The starting design is a 76-residue minibinder directed at a bacterial L-2-amino-thiazoline-4-carboxylic acid hydrolase.

Target: MVEEQVSGEKAVENVLIMAERLAFLHYAFAKTLEDALPKETAETLIRSAIEKYGQLAAESVMENLKQQGLKPTLKNFKYGKDLPSMGWKFVPMEMPADKPEGKISKITYCPMAEAWKKLGPDGVRLGKRYCQIDQEKYKAYGKGYKCFHDRNTMDGDDCCVIRVELNGQEEREK

Starting design: SKKEIALKEFLKRKGIDESFLDNKQIRGTVDDQYDFWLIFFNLDPSNPKVIDFVVSVALKQAIEMKKEGDFSDSSN

Co-folded model of the target and the binder:
Amino acid sequence: MVEEQVSGEKAVENVLIMAERLAFLHYAFAKTLEDALPKETAETLIRSAIEKYGQLAAESVMENLKQQGLKPTLKNFKYGKDLPSMGWKFVPMEMPADKPEGKISKITYCPMAEAWKKLGPDGVRLGKRYCQIDQEKYKAYGKGYKCFHDRNTMDGDDCCVIRVELNGQEEREK
Amino acid sequence: SKKEIALKEFLKRKGIDESFLDNKQIRGTVDDQYDFWLIFFNLDPSNPKVIDFVVSVALKQAIEMKKEGDFSDSSN
Repeated sequence: MVEEQVSGEKAVENVLIMAERLAFLHYAFAKTLEDALPKETAETLIRSAIEKYGQLAAESVMENLKQQGLKPTLKNFKYGKDLPSMGWKFVPMEMPADKPEGKISKITYCPMAEAWKKLGPDGVRLGKRYCQIDQEKYKAYGKGYKCFHDRNTMDGDDCCVIRVELNGQEEREK
Repeated sequence: SKKEIALKEFLKRKGIDESFLDNKQIRGTVDDQYDFWLIFFNLDPSNPKVIDFVVSVALKQAIEMKKEGDFSDSSN
């Protein structure tokens, strides 16, 4: 299927619209839980929801990669039809010299983060809870993968830095 | 390759020297975007219009990123 009327710019614009709606939907659920329940209970439920959402995302990625005949490597994760990367700004960044086997992403524009900022301090605080999805996706995706947010704009940093590495290449579950 | 021909033709039309792609980070970014659009959208690379489209998206992004200072000056 070749582009006819939809330019690459319009495709990116549509992704940005959907990213904002996804960010607002997360906020709506998280805020509703926080307003209706004791704080600790709401926090637990929000975390559990993001954990399950990350598991579902990783399962979908792995199934799609299998259908394409691609191995579920860190490099291939983005080809498994998780969120499209267009519309986010990724800037090249190298892994630390002592951990060359991992993957690192520097993100200078996240449309979901921008949507949460529009909602004020509660949006930033609750939106950050969504960011844990990256840890949950990679945890579900491969044995021993660990994901870290070394920097996060929801913490006031000027960018996000997401680093994935094998944690000592530990054995899989018994 | 059809991809490499299309990359060179696009840069030529924009008045940008082929050495633009000598920067390792620029090249990596362009290659990643090319593969992403093909694979994520299941596009057929045997169609030259598909190759031209994906090349244009990848290079436009890299050119804009260079203007914004998003690449290191290290060469390879």

The binder's third helix supplies most of the interface, laying Phe36, Trp37 and Phe41 against target Met86, and Phe40 against target Lys81 and Pro84. Its fourth helix forms salt bridges with target Glu9 and Lys89, and the following loop reaches target Val91 and Pro92. All structures and binding outcomes described here come from computational prediction, not from measurement. Every mutation is in the binder, and each mutant is built on and compared with the best design so far.

## Mutant 1

Val57Thr, Lys60Leu and Phe71Ala replace a valine that grazes target Gly8, a lysine paired with target Glu9 and a ring resting on target Pro92. The mutant is predicted to bind more weakly, and its placement is uncertain. Lost charge pairing or lost ring packing could contribute, but the effects cannot be separated.

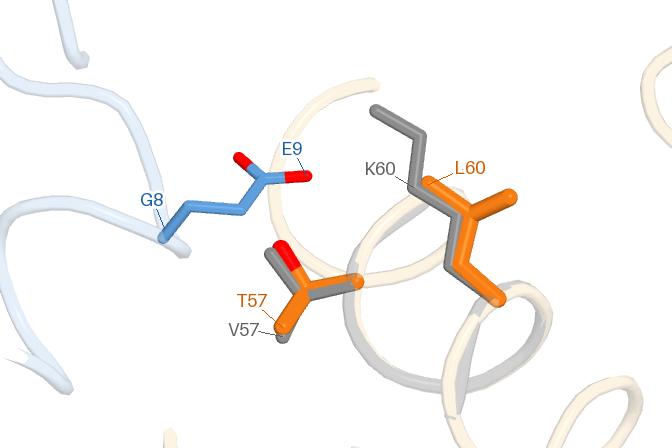
Lys60Leu and Val57Thr are overlaid on the earlier pose near target Gly8 and Glu9, with old side chains gray, new ones orange and target residues blue. These views use one predicted model apiece and draw its polar contacts as dashes; only those that persist from model to model count as bonds in the text.

## Mutant 2

Asn47Phe alters a loop residue with no steady target contact, Glu68Tyr the salt-bridge partner of target Lys89, and Phe71Tyr the ring on target Pro92. Together they are predicted to diminish binding. No reliable binding mode emerges. One possible cost is that tyrosine lacks the negative charge that complements Lys89.

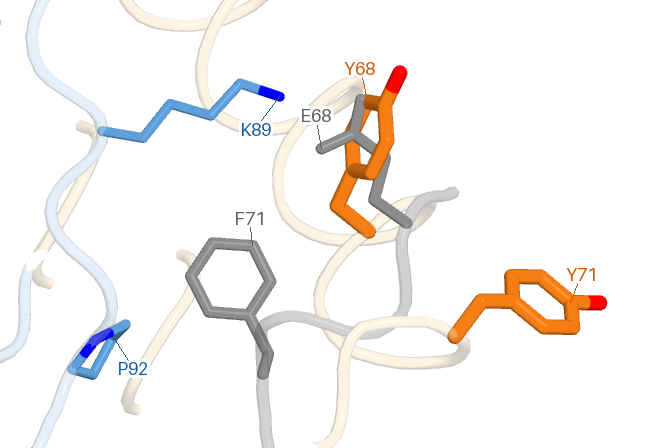
Glu68Tyr and Phe71Tyr are overlaid on the earlier pose beside target Lys89 and Pro92.

## Mutant 3

Thr29Ile changes a third-helix residue that only brushes target Pro92. Predicted binding is weaker, and the model cannot place the binder with confidence. Isoleucine keeps threonine's branching but is larger and has no hydroxyl, so size or polarity may matter, although so light a contact explains little.

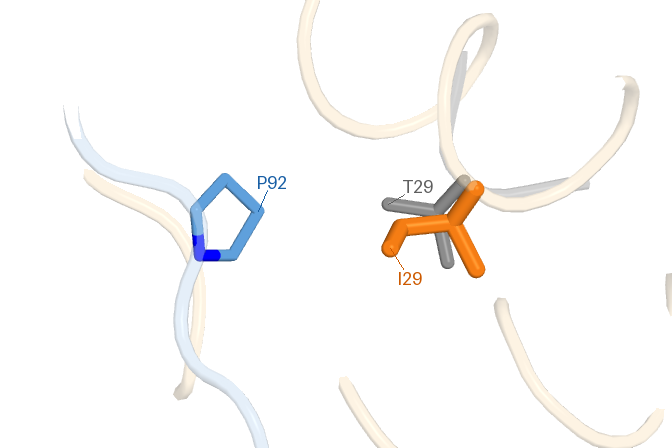
Thr29Ile is shown beside target Pro92.

## Mutant 4

Asp35Tyr substitutes an aromatic ring for a small acid lying against target Tyr79. This mutation is predicted to diminish binding and leaves the arrangement of the complex unresolved. With target Lys78 next to Tyr79, the site may suit a compact, negative side chain better than a second ring.

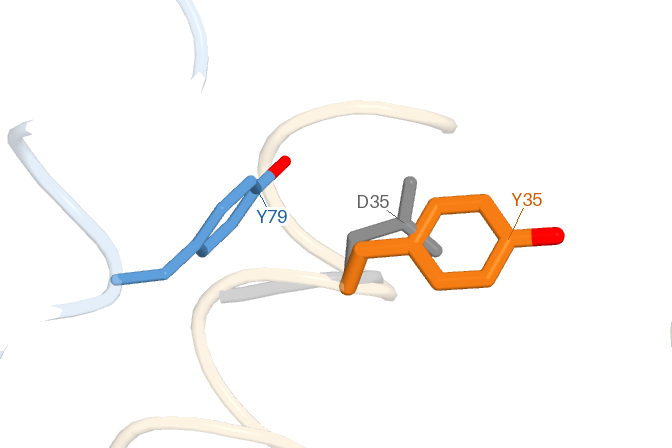
Asp35Tyr is overlaid on the earlier pose next to target Tyr79.

## Mutant 5

Phe71His changes only the loop residue that covers target Pro92. The mutant is predicted to bind more weakly, with no dependable pose. Proline rings pack well against aromatic faces, and the smaller, more polar histidine probably offers a poorer surface than phenylalanine.

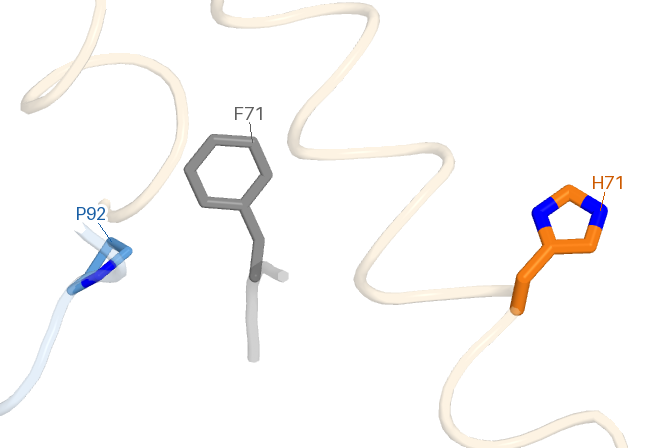
Phe71His is overlaid on the earlier pose at target Pro92.

## Mutant 6

Glu68Pro replaces the fourth-helix acid paired with target Lys89. Weaker binding is predicted, and the binder's position is poorly defined. Proline cannot form the salt bridge and also lacks the backbone NH used in helical hydrogen bonding, so both charge and local structure may suffer.

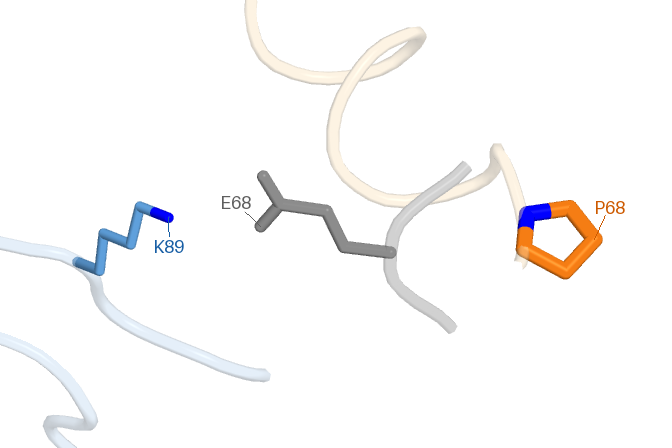
Glu68Pro is overlaid on the earlier pose opposite target Lys89.

## Mutant 7

Ile39Lys puts a long, charged side chain where isoleucine packs against target Tyr79. It is predicted to diminish binding, and no trustworthy complex results. Lysine likely fits the ring less well, and it brings positive charge to a stretch of the target that already carries Lys78 and Lys81.

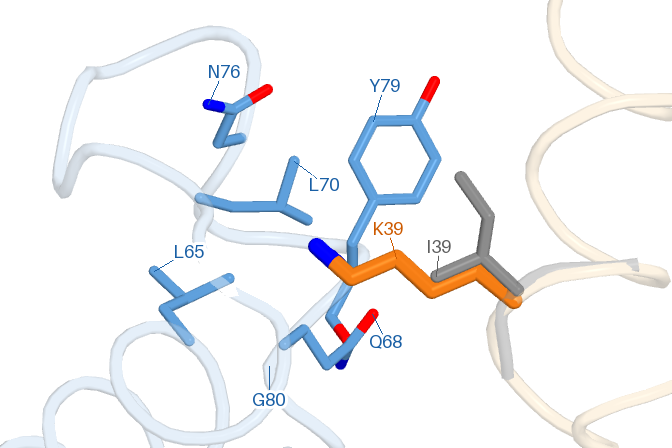
Ile39Lys is overlaid on the earlier pose among target Leu65, Gln68, Leu70, Asn76, Tyr79 and Gly80.

## Mutant 8

Ile39Val shortens the residue on target Tyr79, Met65Phe enlarges one that skims target Phe90, Val91 and Pro92, and Glu68Leu removes the acid facing target Lys89. The combination is predicted to bind more weakly. Its docking is uncertain, and reduced packing, crowding and the missing charge are all plausible causes.

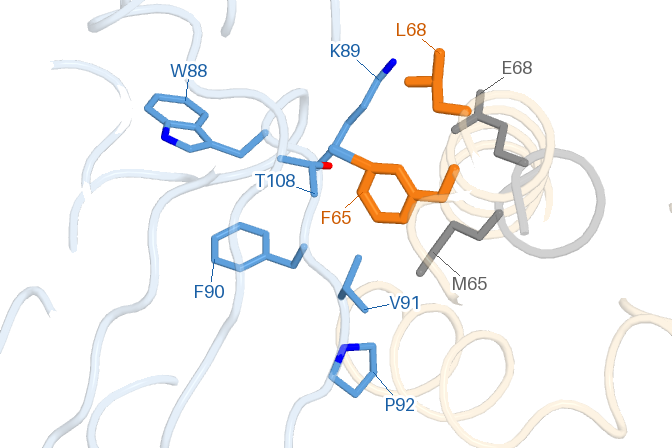
Met65Phe and Glu68Leu are shown with target Trp88 through Pro92 and Thr108.

## Mutant 9

Ile39Leu, Met65Leu and Glu68Leu place leucine at the same three sites, facing target Tyr79, Phe90 through Pro92, and Lys89, respectively. Binding is again predicted to be weaker, without a settled pose. Both this mutant and the previous one lose the Glu68 charge, a possible common cause that neither isolates.

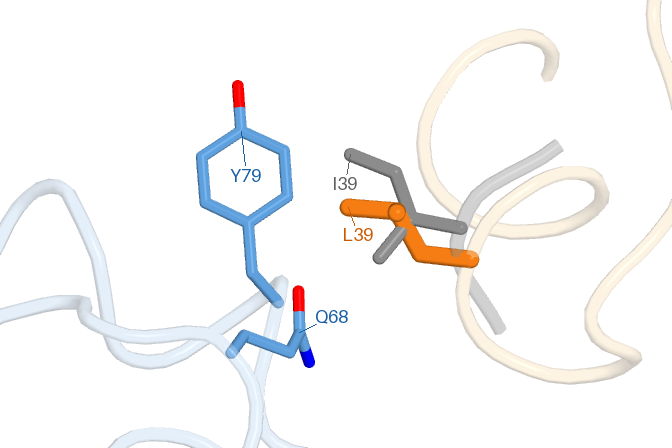
Ile39Leu is shown near target Gln68 and Tyr79.

## Mutant 10

Asp32Glu lengthens the acid paired with target Lys78, Asn47Thr changes the loop residue without a steady partner, and Glu68Thr replaces the acid paired with target Lys89. The set is predicted to diminish binding, and the interface cannot be assigned reliably. Position 32 keeps its charge while position 68 does not, which again suggests, without proving, a role for Glu68.

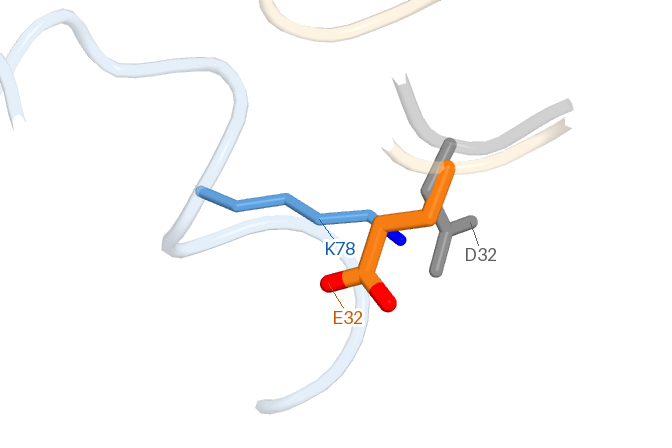
Asp32Glu is shown beside target Lys78.

## Mutant 11

Gln25Glu adds a charge to a residue lying on target Pro92. It comes with Asp32Glu and Lys60Asn, at residues that form salt bridges with target Lys78 and Glu9, respectively. This mutant is predicted to bind far more tightly and becomes the best design so far, with all three mutations carried forward.

The binder shifts on the target. Glu25 packs against target Val91 and pairs with Lys106, Glu32 lies on target Pro92, and Asn60 has no steady contact. Binder Thr29 gains a hydrogen bond to the backbone of target Phe90, while binder Asp35 takes over the salt bridge to target Lys78 and binder Ile39 also packs against that lysine. In the binder's loop, Asp70 loses its packing on target Val91, and Phe71 leaves target Pro92.

A more negative binder plausibly suits this lysine-rich surface, but no single mutation can be credited. Asp32Glu also appears in mutant 10, so it does not ensure a predicted gain.

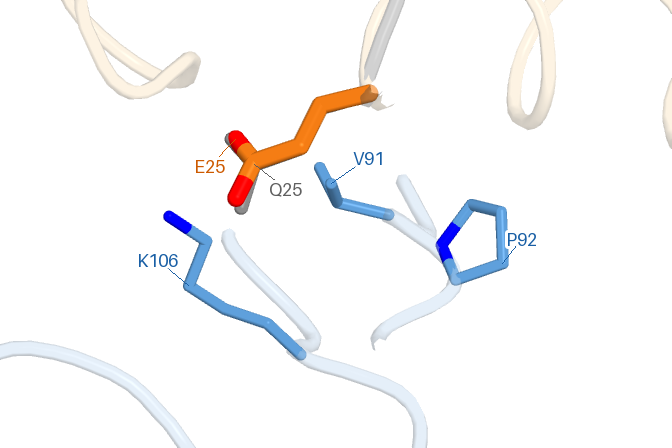
Gln25Glu is shown near target Val91, Pro92 and Lys106, with the old binder overlaid on the new pose.

## Mutant 12

Glu25Ser removes the acid that contacts target Val91 and Lys106, Thr29Phe replaces the hydrogen-bond partner of the target Phe90 backbone, and Ile39Leu reshapes the residue on target Lys78 and Tyr79. The mutant is predicted to bind much more weakly and has no convincing pose. Serine cannot form the salt bridge and the phenylalanine ring has no hydroxyl, so losing two polar links may be responsible.

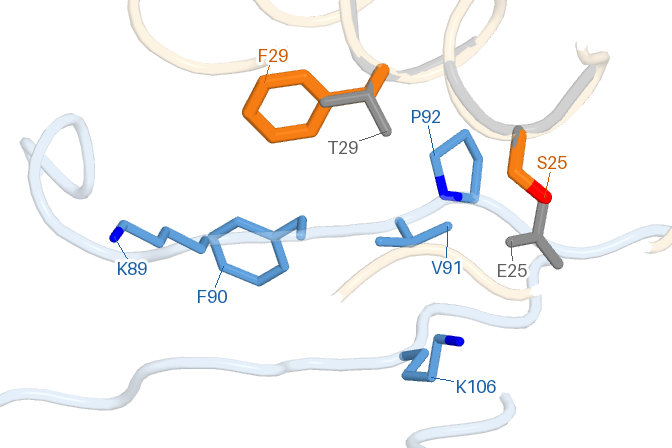
Thr29Phe and Glu25Ser are overlaid on the earlier pose near target Lys89 through Pro92 and Lys106.

## Mutant 13

Ile39Thr changes the residue packed against target Lys78 and Tyr79. Gln61His replaces a glutamine hydrogen-bonded to the backbone of target Trp88, and Glu64Arg reverses a charge paired with target Lys89. These mutations are predicted to diminish binding sharply.

Thr39 keeps only the Tyr79 contact, His61 merely grazes target Trp88 and Lys89, and Arg64 pairs with target Glu9. Binder Asp70 gains a salt bridge to target Lys89 but loses its backbone hydrogen bond to target Lys106. The new charge pairs apparently fail to offset the lost packing and hydrogen bonds.

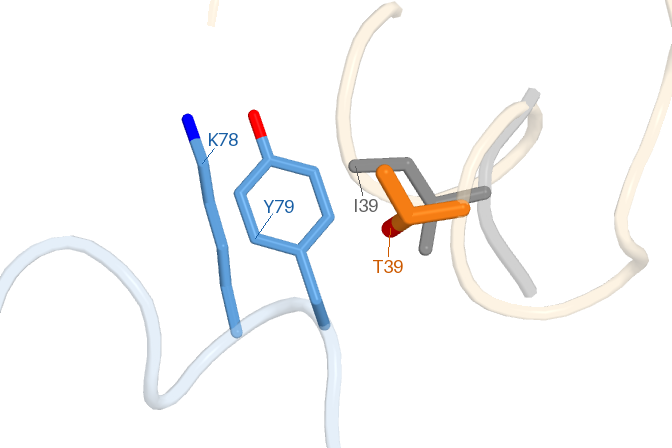
Ile39Thr is shown with target Lys78 and Tyr79.

## Mutant 14

Phe36Tyr adds a hydroxyl to the ring on target Pro84, Ser85 and Met86. Ile39Val trims the residue on target Lys78 and Tyr79, and Glu64Ser removes an acid paired with target Lys89. Much weaker binding is predicted, with the binder's orientation left in doubt. Like mutant 13, this one shrinks residue 39 and gives up Glu64, though the larger ring could also interfere.

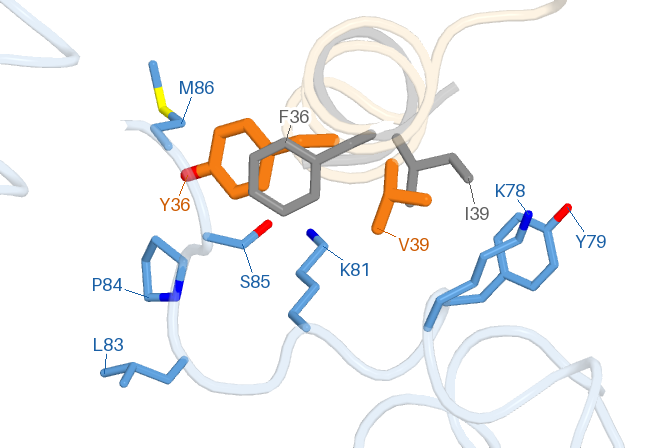
Phe36Tyr and Ile39Val are shown with target Lys78, Tyr79, Lys81 and Leu83 through Met86.

## Mutant 15

Glu25Arg alone reverses the charge of the residue that touches target Val91 and pairs with Lys106. The mutant is predicted to bind far more weakly and cannot be positioned reliably. Arginine is bulkier and would likely repel the lysine, which supports a preference for an acid here.

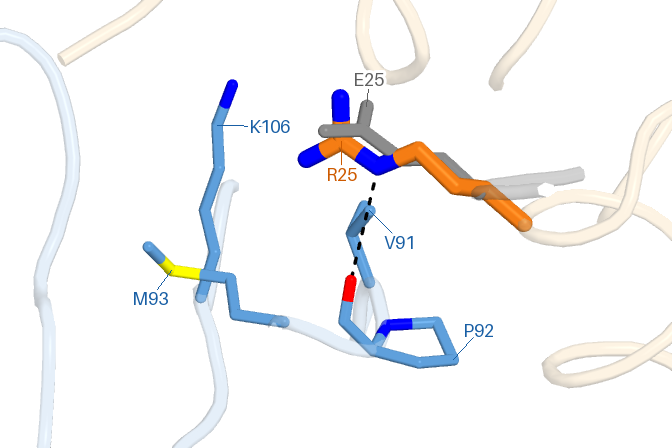
Glu25Arg is shown near target Val91, Pro92, Met93 and Lys106.

## Mutant 16

Phe36Asn exchanges the ring lying on target Pro84, Ser85 and Met86 for a small amide. It is predicted to boost binding and is carried forward in the best design so far. Asn36 hydrogen-bonds to target Ser85, and binder Ile39 gains packing against target Lys81. A compact polar group probably matches this loop better than a large ring, while neighboring binder aromatics still cover target Met86.

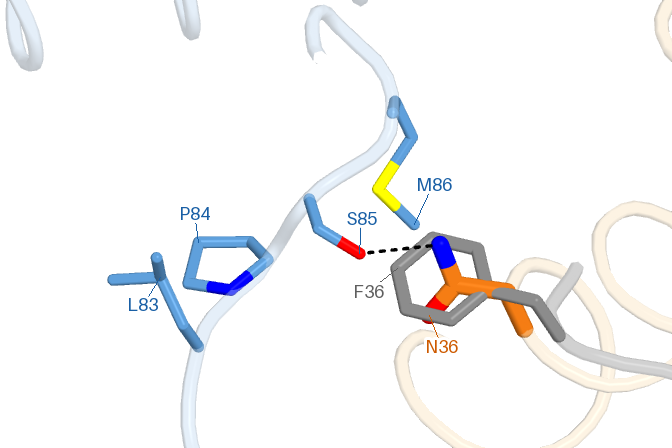
Phe36Asn is shown beside target Leu83, Pro84, Ser85 and Met86.

## Mutant 17

Lys24Ser removes the salt-bridge partner of target Glu94, Gly28Tyr adds a ring where glycine just reaches target Pro92, and Glu68Ala removes an acid paired with target Lys89. The combination is predicted to diminish binding greatly, and no credible pose is found. Two lost charge pairs and possible crowding at position 28 could each contribute.

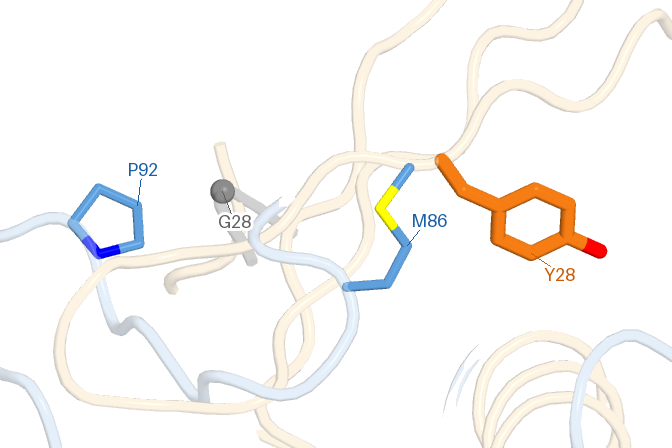
Gly28Tyr is overlaid on the earlier pose near target Met86 and Pro92.

## Mutant 18

Lys24Tyr changes only the lysine paired with target Glu94. This mutant is predicted to bind much more weakly, and its placement is unclear. Neither tyrosine here nor serine in mutant 17 supplies a positive charge, so the salt bridge is likely important.

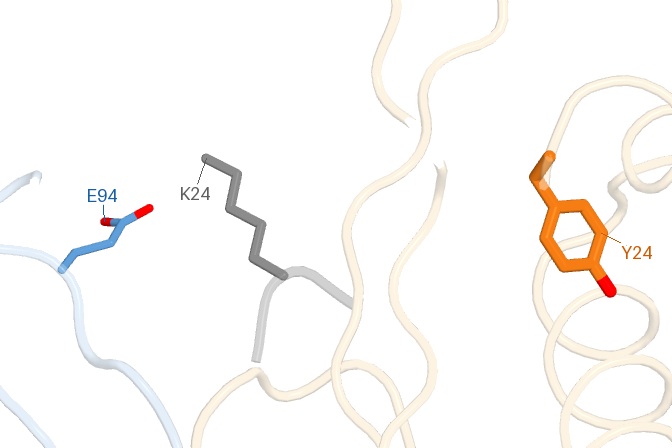
Lys24Tyr is overlaid on the earlier pose opposite target Glu94.

## The final design and the target's preferences

The best design overall is mutant 16, which carries Gln25Glu, Asp32Glu, Phe36Asn and Lys60Asn. It is predicted to bind far more tightly than the starting design, with a confidently modelled interface.

Final design: SKKEIALKEFLKRKGIDESFLDNKEIRGTVDEQYDNWLIFFNLDPSNPKVIDFVVSVALNQAIEMKKEGDFSDSSN

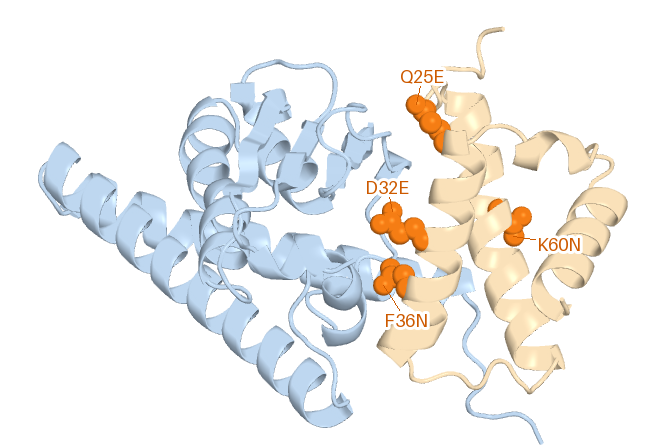
The final complex is shown with the target pale blue, the binder pale orange and the side chains that differ from the start as orange spheres.

The predictions favor a hydrophobic center, with binder Trp37, Phe40 and Phe41 on target Met86, Ile39 across target Lys78, Tyr79 and Lys81, and Phe71 on target Val91. The first three were never varied, so their role is inferred from contacts alone. Around this center, small polar side chains appear to suit the target: binder Asn36 bonds to target Ser85, and binder Thr29 to the Phe90 backbone. Binder Gln61 and Asp70 add hydrogen bonds to the target's Trp88 backbone and to Lys106 and Thr108, respectively.

The predictions also favor matched charges, with binder Lys24 opposite target Glu94, Asp35 opposite target Lys78 and Glu68 opposite target Lys89. Glutamate is preferred at binder position 25, although in the final model it packs on target Val91 without a listed salt bridge to Lys106. They disfavor positive charge at binder positions 25 and 39, aromatic replacements at 24 and 35, isoleucine at 29, proline at 68 and histidine at 71.